# Shaping a minibinder for a DUF1798 family protein

The target is a DUF1798 family protein from Bacillaceae.

Target sequence: MITKIVELTRELLDYNCLFLEYFQEVRSSGVKHEFHQKIKPFVDSVDAVVQDWEIVMKRWLLENQSKYIHVRQVDTTVDHIEKLAIQCFFPETSKSKFLNSQKTVEFFLKEVLNECHHMKKDAT

Starting binder sequence: DDTDDFYTDVFLLMFRFYKFLEKQREKLLEEEGEEEEEEVLELYEEIIKEFEEIFEEFLRKVAEEQ

The predicted pose of the binder on its target:
């Protein structure tokens, strides 16, 4: 279970970096991405990972009490990721709202990894 | 700007419905390939294509507003 959480969380961290990269590209260079060639396959890939991550995270939190990670944070993070995956292609997206949301996701995903690391260390 | 959130929220809602339609199409393909289902499948294919055209037009208009 923890191994799967770590794997999926790292995949989402990689996607979260791509959200920022695409957002910066669209705003600075005016790059246009095609729906079928880029946007749809990208969003589909993110959706698949975040849905699996949500299921595993909620199961893990039901079985394990964590003082630092709560199911409400999982729900909020899923909502952020789903919006960011689309918003990053729209230059009209509010820069401050996008960056705040992207940083919030980054921070929480890193906290999940830290919690998994500490629990794995304690179990040995 | 406030209008940014409106556009992306509308796109997100439409994209979620589009994904629902794709899911229904997959169900039809898995269950049976009978002739009666071909008309329903063709309807789903047509609606899905209309949404894809709407997404492309929407993206084109957003890019022009830069």
């Amino acid at each position: 279970m923890i191994t799967k959480i770590v794997e999926l969380t790292r995949e989402l961290l990689d996607y979260n970096c791509l959200f920022l990269e695409y957002f910066q590209e669209v705003r600075s260079s005016g790059v246009k991405h095609e729906f079928h060639q880029k946007i749809k396959p990208f969003v589909d890939s993110v959706d698949a990972v975040v849905q699996d991550w949500e299921i595993v995270m909620k199961r893990w939190l039901l079985e394990n009490q964590s003082k630092y990670i709560h199911v409400r944070q999982v729900d909020t993070t899923v909502d952020h990721i789903e919006k960011l995956a689309i918003q990053c292609f729209f230059p009209e997206t509010s820069k401050s709202k996008f960056l705040n949301s992207q940083k919030t996701v980054e921070f929480f995903l890193k906290e999940v990894l830290n919690e998994c690391h500490h629990m794995k260390k304690d179990a040995t | 700007d406030d209008t940014d959130d409106f556009y992306t929220d509308v796109f997100l809602l439409m994209f979620r419905f589009y994904k629902f339609l794709e899911k229904q199409r997959e169900k039809l393909l898995e269950e049976e390939g009978e002739e009666e289902e071909e008309e329903v499948l063709e309807l789903y294919e047509e609606i899905i294509k209309e949404f894809e055209e709407i997404f492309e037009e929407f993206l084109r208009k957003v890019a022009e507003e830069q």

All structures and binding outcomes here are computed predictions, and none has been measured.

## The binder's second helix and tail

If the Q66T candidate were made, would it lose grip on the target? No, its predicted grip stays about the same. Gln66, in the binder's tail, rests against the target's Pro91, while the shorter threonine only grazes the target's Lys32. That proline contact seems dispensable. The starting design remains the parent, the best design so far and the one each new candidate is built on.

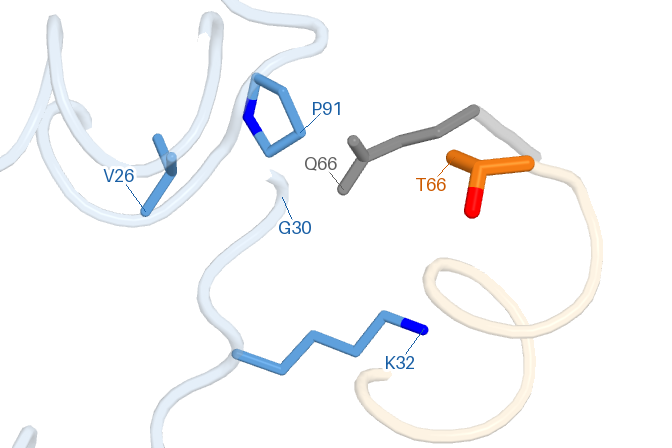
Q66T is shown with the old side chain in gray, the new one in orange, and the target's Val26, Gly30, Lys32 and Pro91 in blue. Here and below, any dashes link polar atoms that lie close in one sampled model; the text follows the consensus of the predictions, so the two can differ.

Is the effect of E52L on affinity positive, negative, or null? Negative, in the prediction. Glu52, on the binder's second helix, lies against the target's Phe35 and His36 and hydrogen bonds to that histidine. A leucine side chain cannot make such a bond, which may explain the loss, but the candidate cannot be placed reliably on the target, so its contacts are unknown.

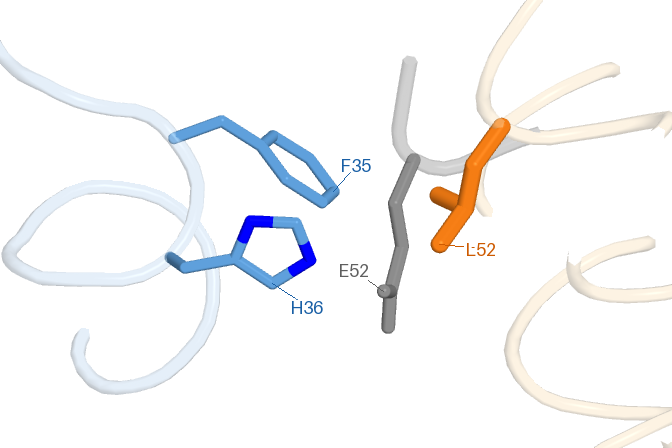
E52L is shown beside the target's Phe35 and His36.

Any binding penalty from F55L? None is predicted, and no bonus either. On the binder's second helix, leucine meets the target's Phe35 as phenylalanine does, and the binder's Phe11 now reaches that ring too. A smaller hydrophobic side chain appears sufficient here, but a tie leaves the parent unchanged.

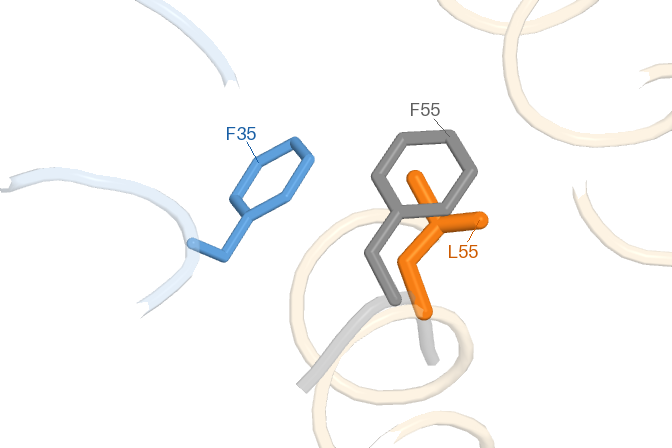
F55L is shown with the target's Phe35.

## The first helix and the aromatic core

Does the K23R candidate bind more tightly or more loosely than the parent? Neither; it is expected to bind about as well. Position 23, on the binder's first helix, makes no lasting contact with the target as lysine or as arginine, so exchanging the positive side chains has little to act on.

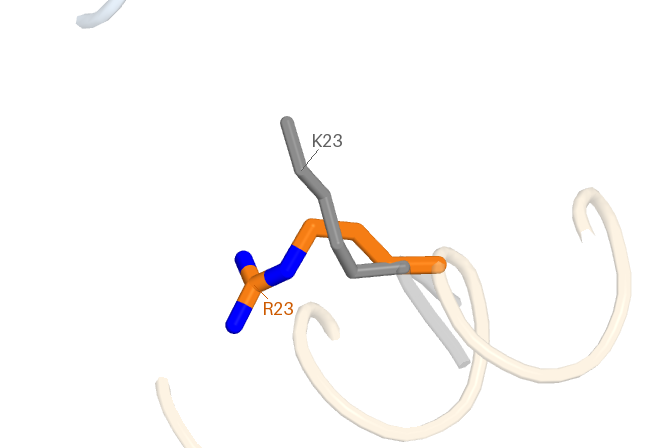
K23R is shown with no target residue near enough to draw.

Can the R16K candidate out-bind the parent? No, the prediction is a tie. The binder's Arg16, also on the first helix, forms a salt bridge with the target's Glu82, and lysine preserves both the charge and the bridge.

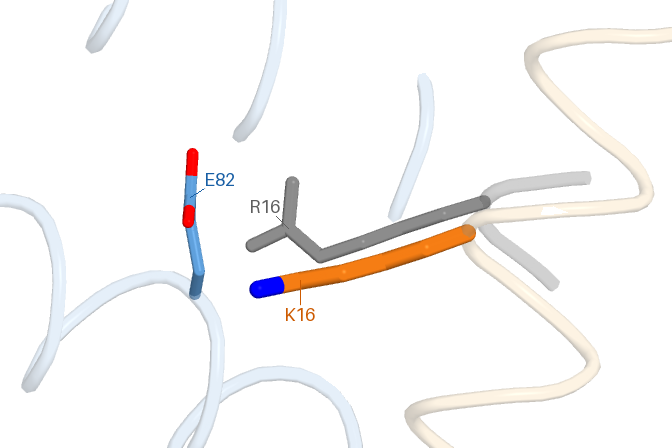
R16K is shown with the target's Glu82.

After F15G, does the binder hold the target more or less avidly? Less avidly, as modelled. The binder's Phe15 sits against a hydrophobic patch formed by the target's Phe35, Val43 and Ile86. With glycine, no dependable bound arrangement emerges. Removing the ring probably leaves that patch uncovered, and glycine may also weaken the first helix.

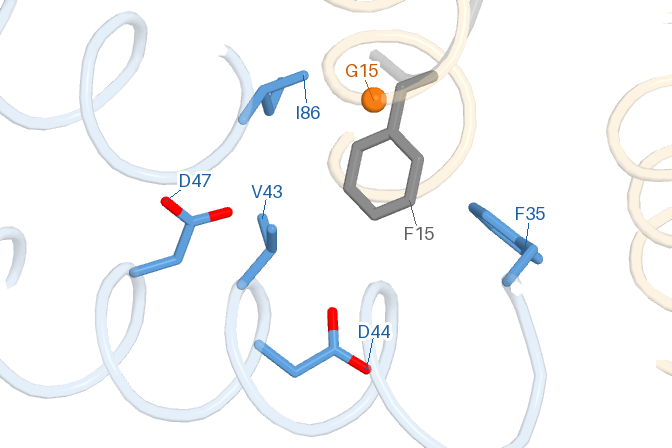
F15G is shown among the target's Phe35, Val43, Asp44, Asp47 and Ile86.

If Y18I, E52A and F58Y were made together, would the binder lose grip? Yes, its grip is predicted to loosen. In the parent, Tyr18 touches the target's Phe35 and Lys40, Glu52 bonds to the target's His36, and Phe58 meets the target's Phe90. The mutations remove a ring, remove a carboxylate and add a hydroxyl, respectively. The new complex is too uncertain to read, and no single mutation can be blamed.

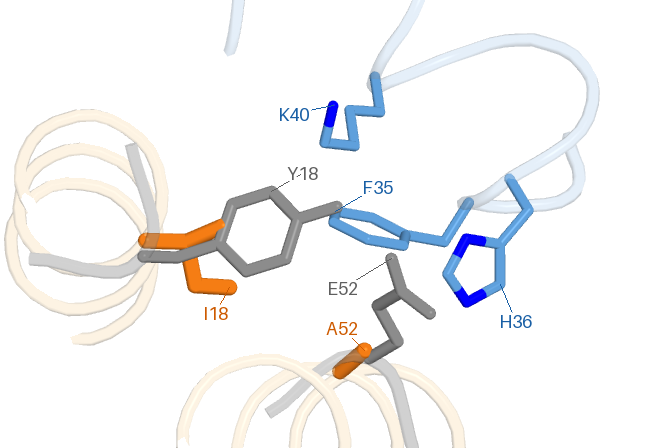
E52A and Y18I are shown with the target's Phe35, His36 and Lys40.

Is the combined effect of F15Y, F55Y and E56T positive, negative, or null? The computed effect on affinity is negative. The binder's Phe15 and Phe55 both lean on the target's Phe35, while its Glu56 hydrogen bonds to the target's His36. Burying new hydroxyls could be costly, as could shortening the glutamate, but the mutations arrive together and leave no trustworthy geometry to inspect.

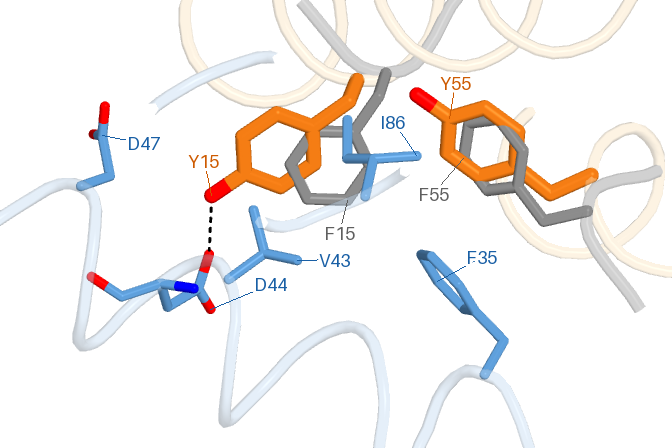
F15Y and F55Y are shown with the target's Phe35, Val43, Asp44, Asp47 and Ile86.

Any binding penalty from F11S, E52D and E65R together? Yes, a predicted penalty. Serine removes the binder ring that touches the target's Ile86 and Phe90, and aspartate shortens the reach toward the target's His36. Arginine might relieve repulsion between the binder's Glu65 and the target's Glu92, but any such benefit is hidden in the combination, whose placement on the target is unresolved.

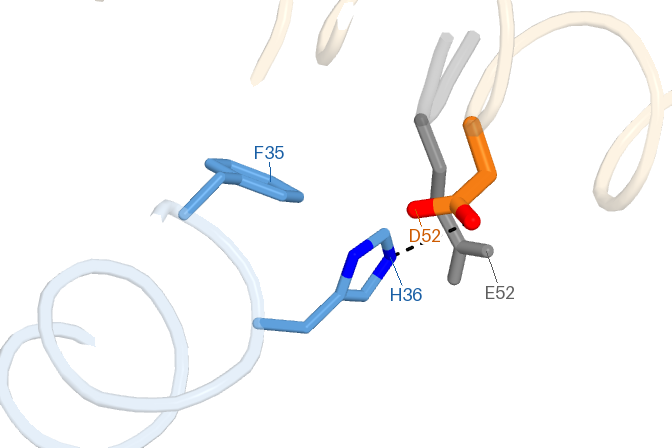
E52D is shown beside the target's Phe35 and His36.

Does F11M alone make the binder hold more tightly or more loosely than the parent? More loosely, by prediction. Methionine is still hydrophobic, yet the candidate settles into no convincing bound position. This suggests that the target's Ile86 and Phe90 prefer the broad, rigid ring of the binder's Phe11 to a flexible chain.

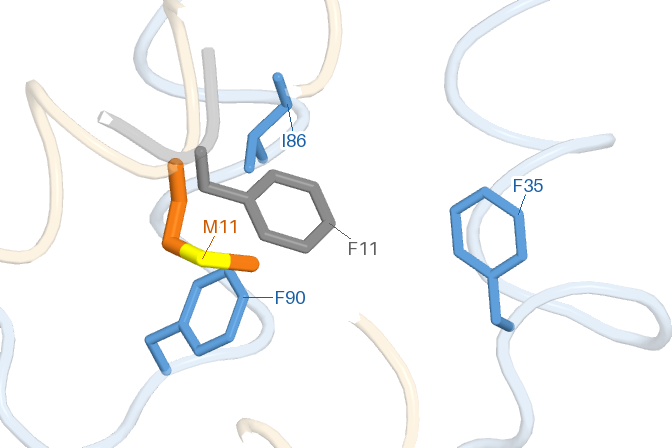
F11M is shown with the target's Phe35, Ile86 and Phe90.

## Around the rim of the core

Can the D1E candidate out-bind the parent? No, it ties in the modelling. Asp1, in the binder's opening loop, only brushes the target's Ser94, and the longer glutamate finds no steady partner. There seems to be little here to lose.

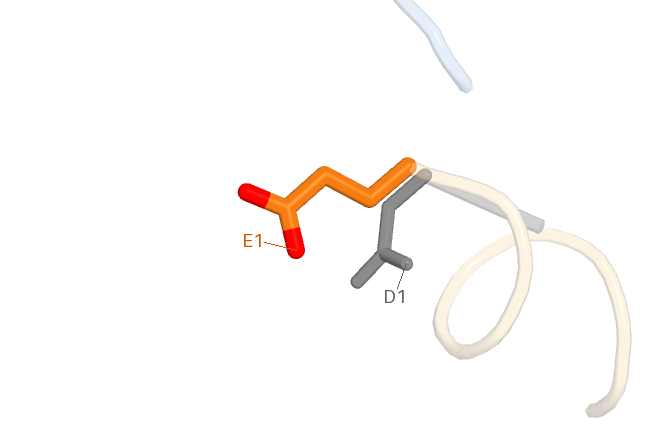
D1E is shown with no target residue within drawing distance.

After R16M, does the binder hold the target more or less avidly? More avidly, the prediction suggests, and this candidate becomes the parent. Binder position 16 gives up its salt bridge with the target's Glu82 and instead lies along the target's Lys83. The binder's Phe15 gains contact with the target's Ile39, while its Asp5 loses a salt bridge to the target's Lys97. Since arginine and lysine perform alike, an uncharged, flexible chain may simply be a better neighbour for the hydrocarbon stem and positive tip of the target's Lys83.

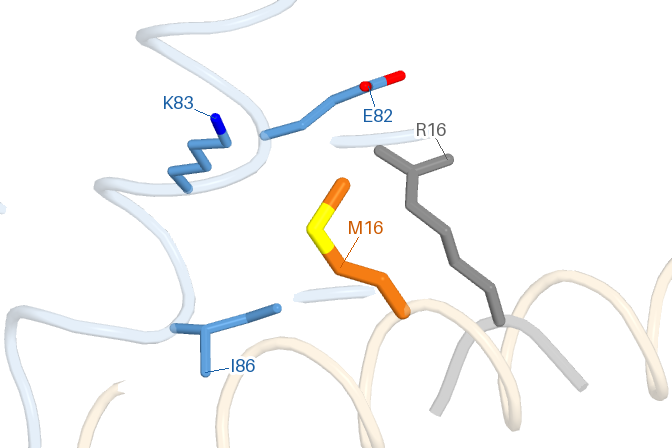
R16M is shown with the target's Glu82, Lys83 and Ile86.

If Y18L were made in this parent, would it lose grip? Yes, its modelled grip loosens. Tyr18, on the binder's first helix, spans the target's Phe35 and Lys40. Leucine lacks its reach, flat face and hydroxyl, and any of these could matter, since the new contacts cannot be established.

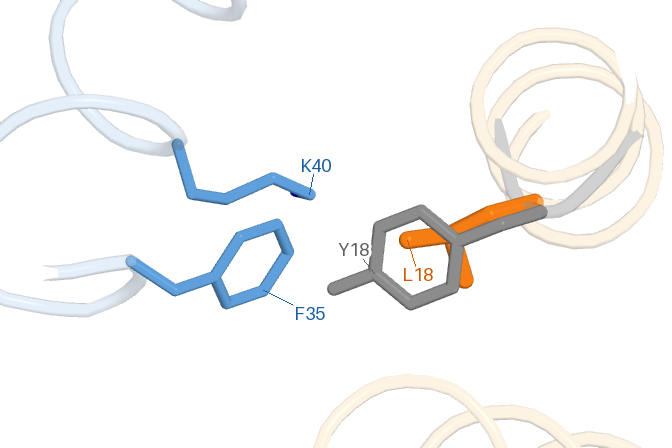
Y18L is shown with the target's Phe35 and Lys40.

Is the effect of E56A on affinity positive, negative, or null? Positive, as computed, so E56A joins R16M in the parent. On the binder's second helix, a hydrogen bond to the target's His36 gives way to a methyl group against the target's Phe35. A small nonpolar residue may suit the edge of this ring better than a charged one.

More distant shifts could also contribute. The binder's Asp2 and Asp4 gain hydrogen bonds to the target's Ser94, and its Asp5 replaces Asp4 against the target's Glu92. Meanwhile, the binder's Tyr18 and Glu52 stop packing against the target's Lys40 and His36, respectively.

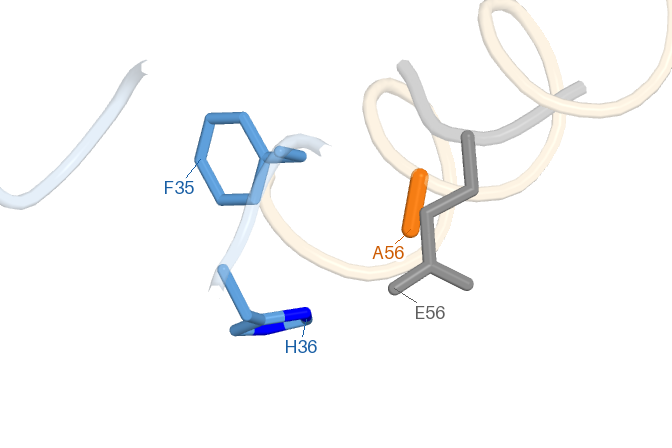
E56A is shown beside the target's Phe35 and His36.

Any binding penalty from E22R? None; it brings a predicted bonus and is carried forward. Glu22, on the binder's first helix, pairs with the target's Lys40 but sits near the target's negative Asp44. Arginine reverses this, bridging to the aspartate while lying near the lysine. Each arrangement has both attraction and repulsion, so the charge pairings alone do not explain the gain. The binder may sit slightly differently: its Asp2, Thr8 and Phe11 gain packing against the target's Ser94, Phe90 and Ile86, respectively. Its Met16 draws back from the target's Glu82 and Lys83, and its Tyr18 loses a hydrogen bond to the target's Lys40.

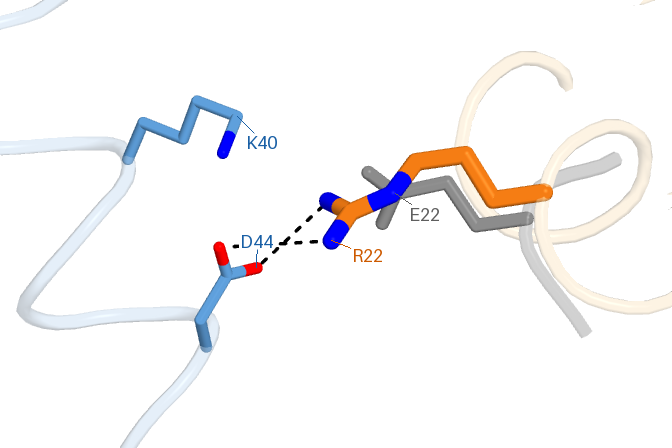
E22R is shown with the target's Lys40 and Asp44.

Does a candidate with D5S, Y18D and E52F bind more tightly or more loosely than the parent? Far more loosely, the prediction says, and no credible bound arrangement remains. In the parent, Asp5 touches the target's Glu92, Tyr18 the target's Phe35, and Glu52 the target's Phe35 and Lys40. Putting a charge in place of the tyrosine and a bulky ring in place of the glutamate could both disturb that surface, though each mutation's share is unknown.

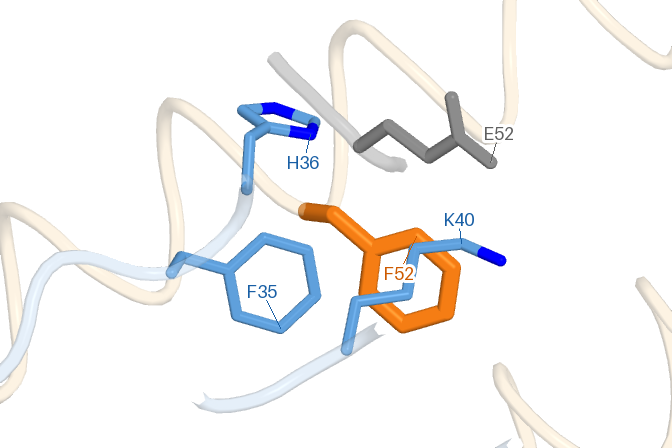
E52F is shown with the target's Phe35, His36 and Lys40.

## The target's Glu82 and the loop beyond

Can K23R, tried again in the current parent, out-bind it? No, predicted binding is again about level. This time the binder's Arg23 forms a salt bridge with the target's Glu82, where lysine has no stable contact, but the binder's Asp2 stops packing against the target's Ser94 and Lys95. The changes may cancel, or a salt bridge at the edge may be worth little. The parent keeps Lys23.

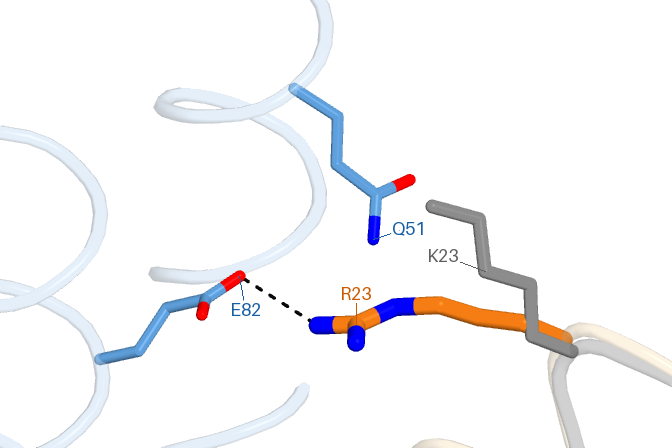
K23R is shown with the target's Gln51 and Glu82.

After M16F, does the binder hold the target more or less avidly? Less avidly, as modelled. The binder's Met16 only skims the target's Glu82 and Ile86, whereas phenylalanine presses on both and on the target's Lys83. The binder's Asp4 regains the target's Glu92, but its Asp2 loses packing with the target's Ser94 and Lys95, along with a hydrogen bond to the latter's backbone. The rigid ring may gain local contact at the expense of the fit elsewhere.

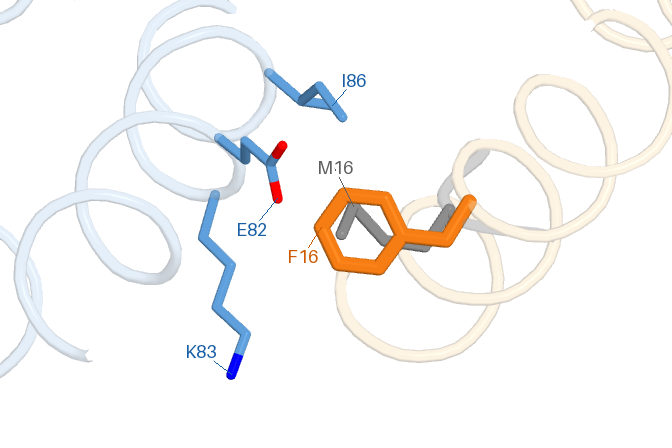
M16F is shown with the target's Glu82, Lys83 and Ile86.

If D4T, T8V and F55L were made together, would the binder lose grip? No, its grip is expected to tighten, and all three are kept. In the binder's opening loop, Thr4 retains the aspartate's hydrogen bond to the backbone of the target's Ser94, while its packing moves from that serine to the target's Thr93. On the first helix, the binder's Val8 keeps contact with the target's Phe90 and adds the target's Glu92. The binder's Leu55 stays against the target's Phe35.

The binder's Asp5 also gains a backbone-to-backbone hydrogen bond with the target's Glu92, despite their like charges, and its Tyr7 reaches the target's Phe90. Its Leu59 and Val62 let go of the target's Ile39 and Lys32, respectively. Less negative charge and more nonpolar surface plausibly suit this target loop. The tie for F55L alone points toward the other two mutations, but it comes from a different parent, so the credit belongs to the set.

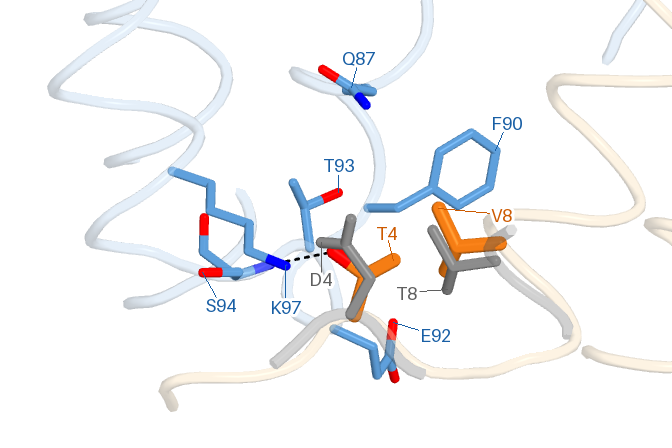
D4T and T8V are shown with the target's Gln87, Phe90, Glu92, Thr93, Ser94 and Lys97.

## The whole interface

This candidate is the best overall, carrying D4T, T8V, R16M, E22R, F55L and E56A. It is predicted to bind far better than the starting design, and its interface is modelled with confidence.

Final binder sequence: DDTTDFYVDVFLLMFMFYKFLRKQREKLLEEEGEEEEEEVLELYEEIIKEFEEILAEFLRKVAEEQ

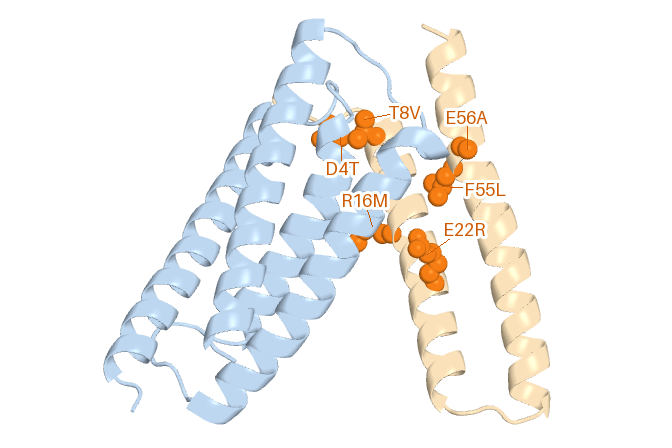
The final complex is shown with the target in pale blue, the binder in pale orange, and side chains that differ from the start as orange spheres.

The predictions favor a binder that covers the target's Phe35, Val43, Ile86 and Phe90 with hydrophobic side chains. The binder's Phe11 and Phe15 form the centre, supported by its Tyr7, Val8, Leu12 and Leu59, and either leucine or phenylalanine serves at position 55. Around them, the favored binder residues are a small alanine at 56, a flexible, uncharged methionine at 16, and an arginine at 22 that reaches the target's Asp44. The binder's Lys19 pairs with the target's Asp47, and its opening loop, including Thr4, hydrogen bonds along the target's Glu92 to Ser94.

The predictions argue against giving up the rings at binder positions 11 and 15 or placing phenylalanine at 16. They also favor keeping the binder's Tyr18 and Glu52, since every candidate replacing either fares worse, even though the tyrosine shows no steady contact in the final complex. Above all, they favor a well-fitted nonpolar surface over collecting salt bridges at its rim.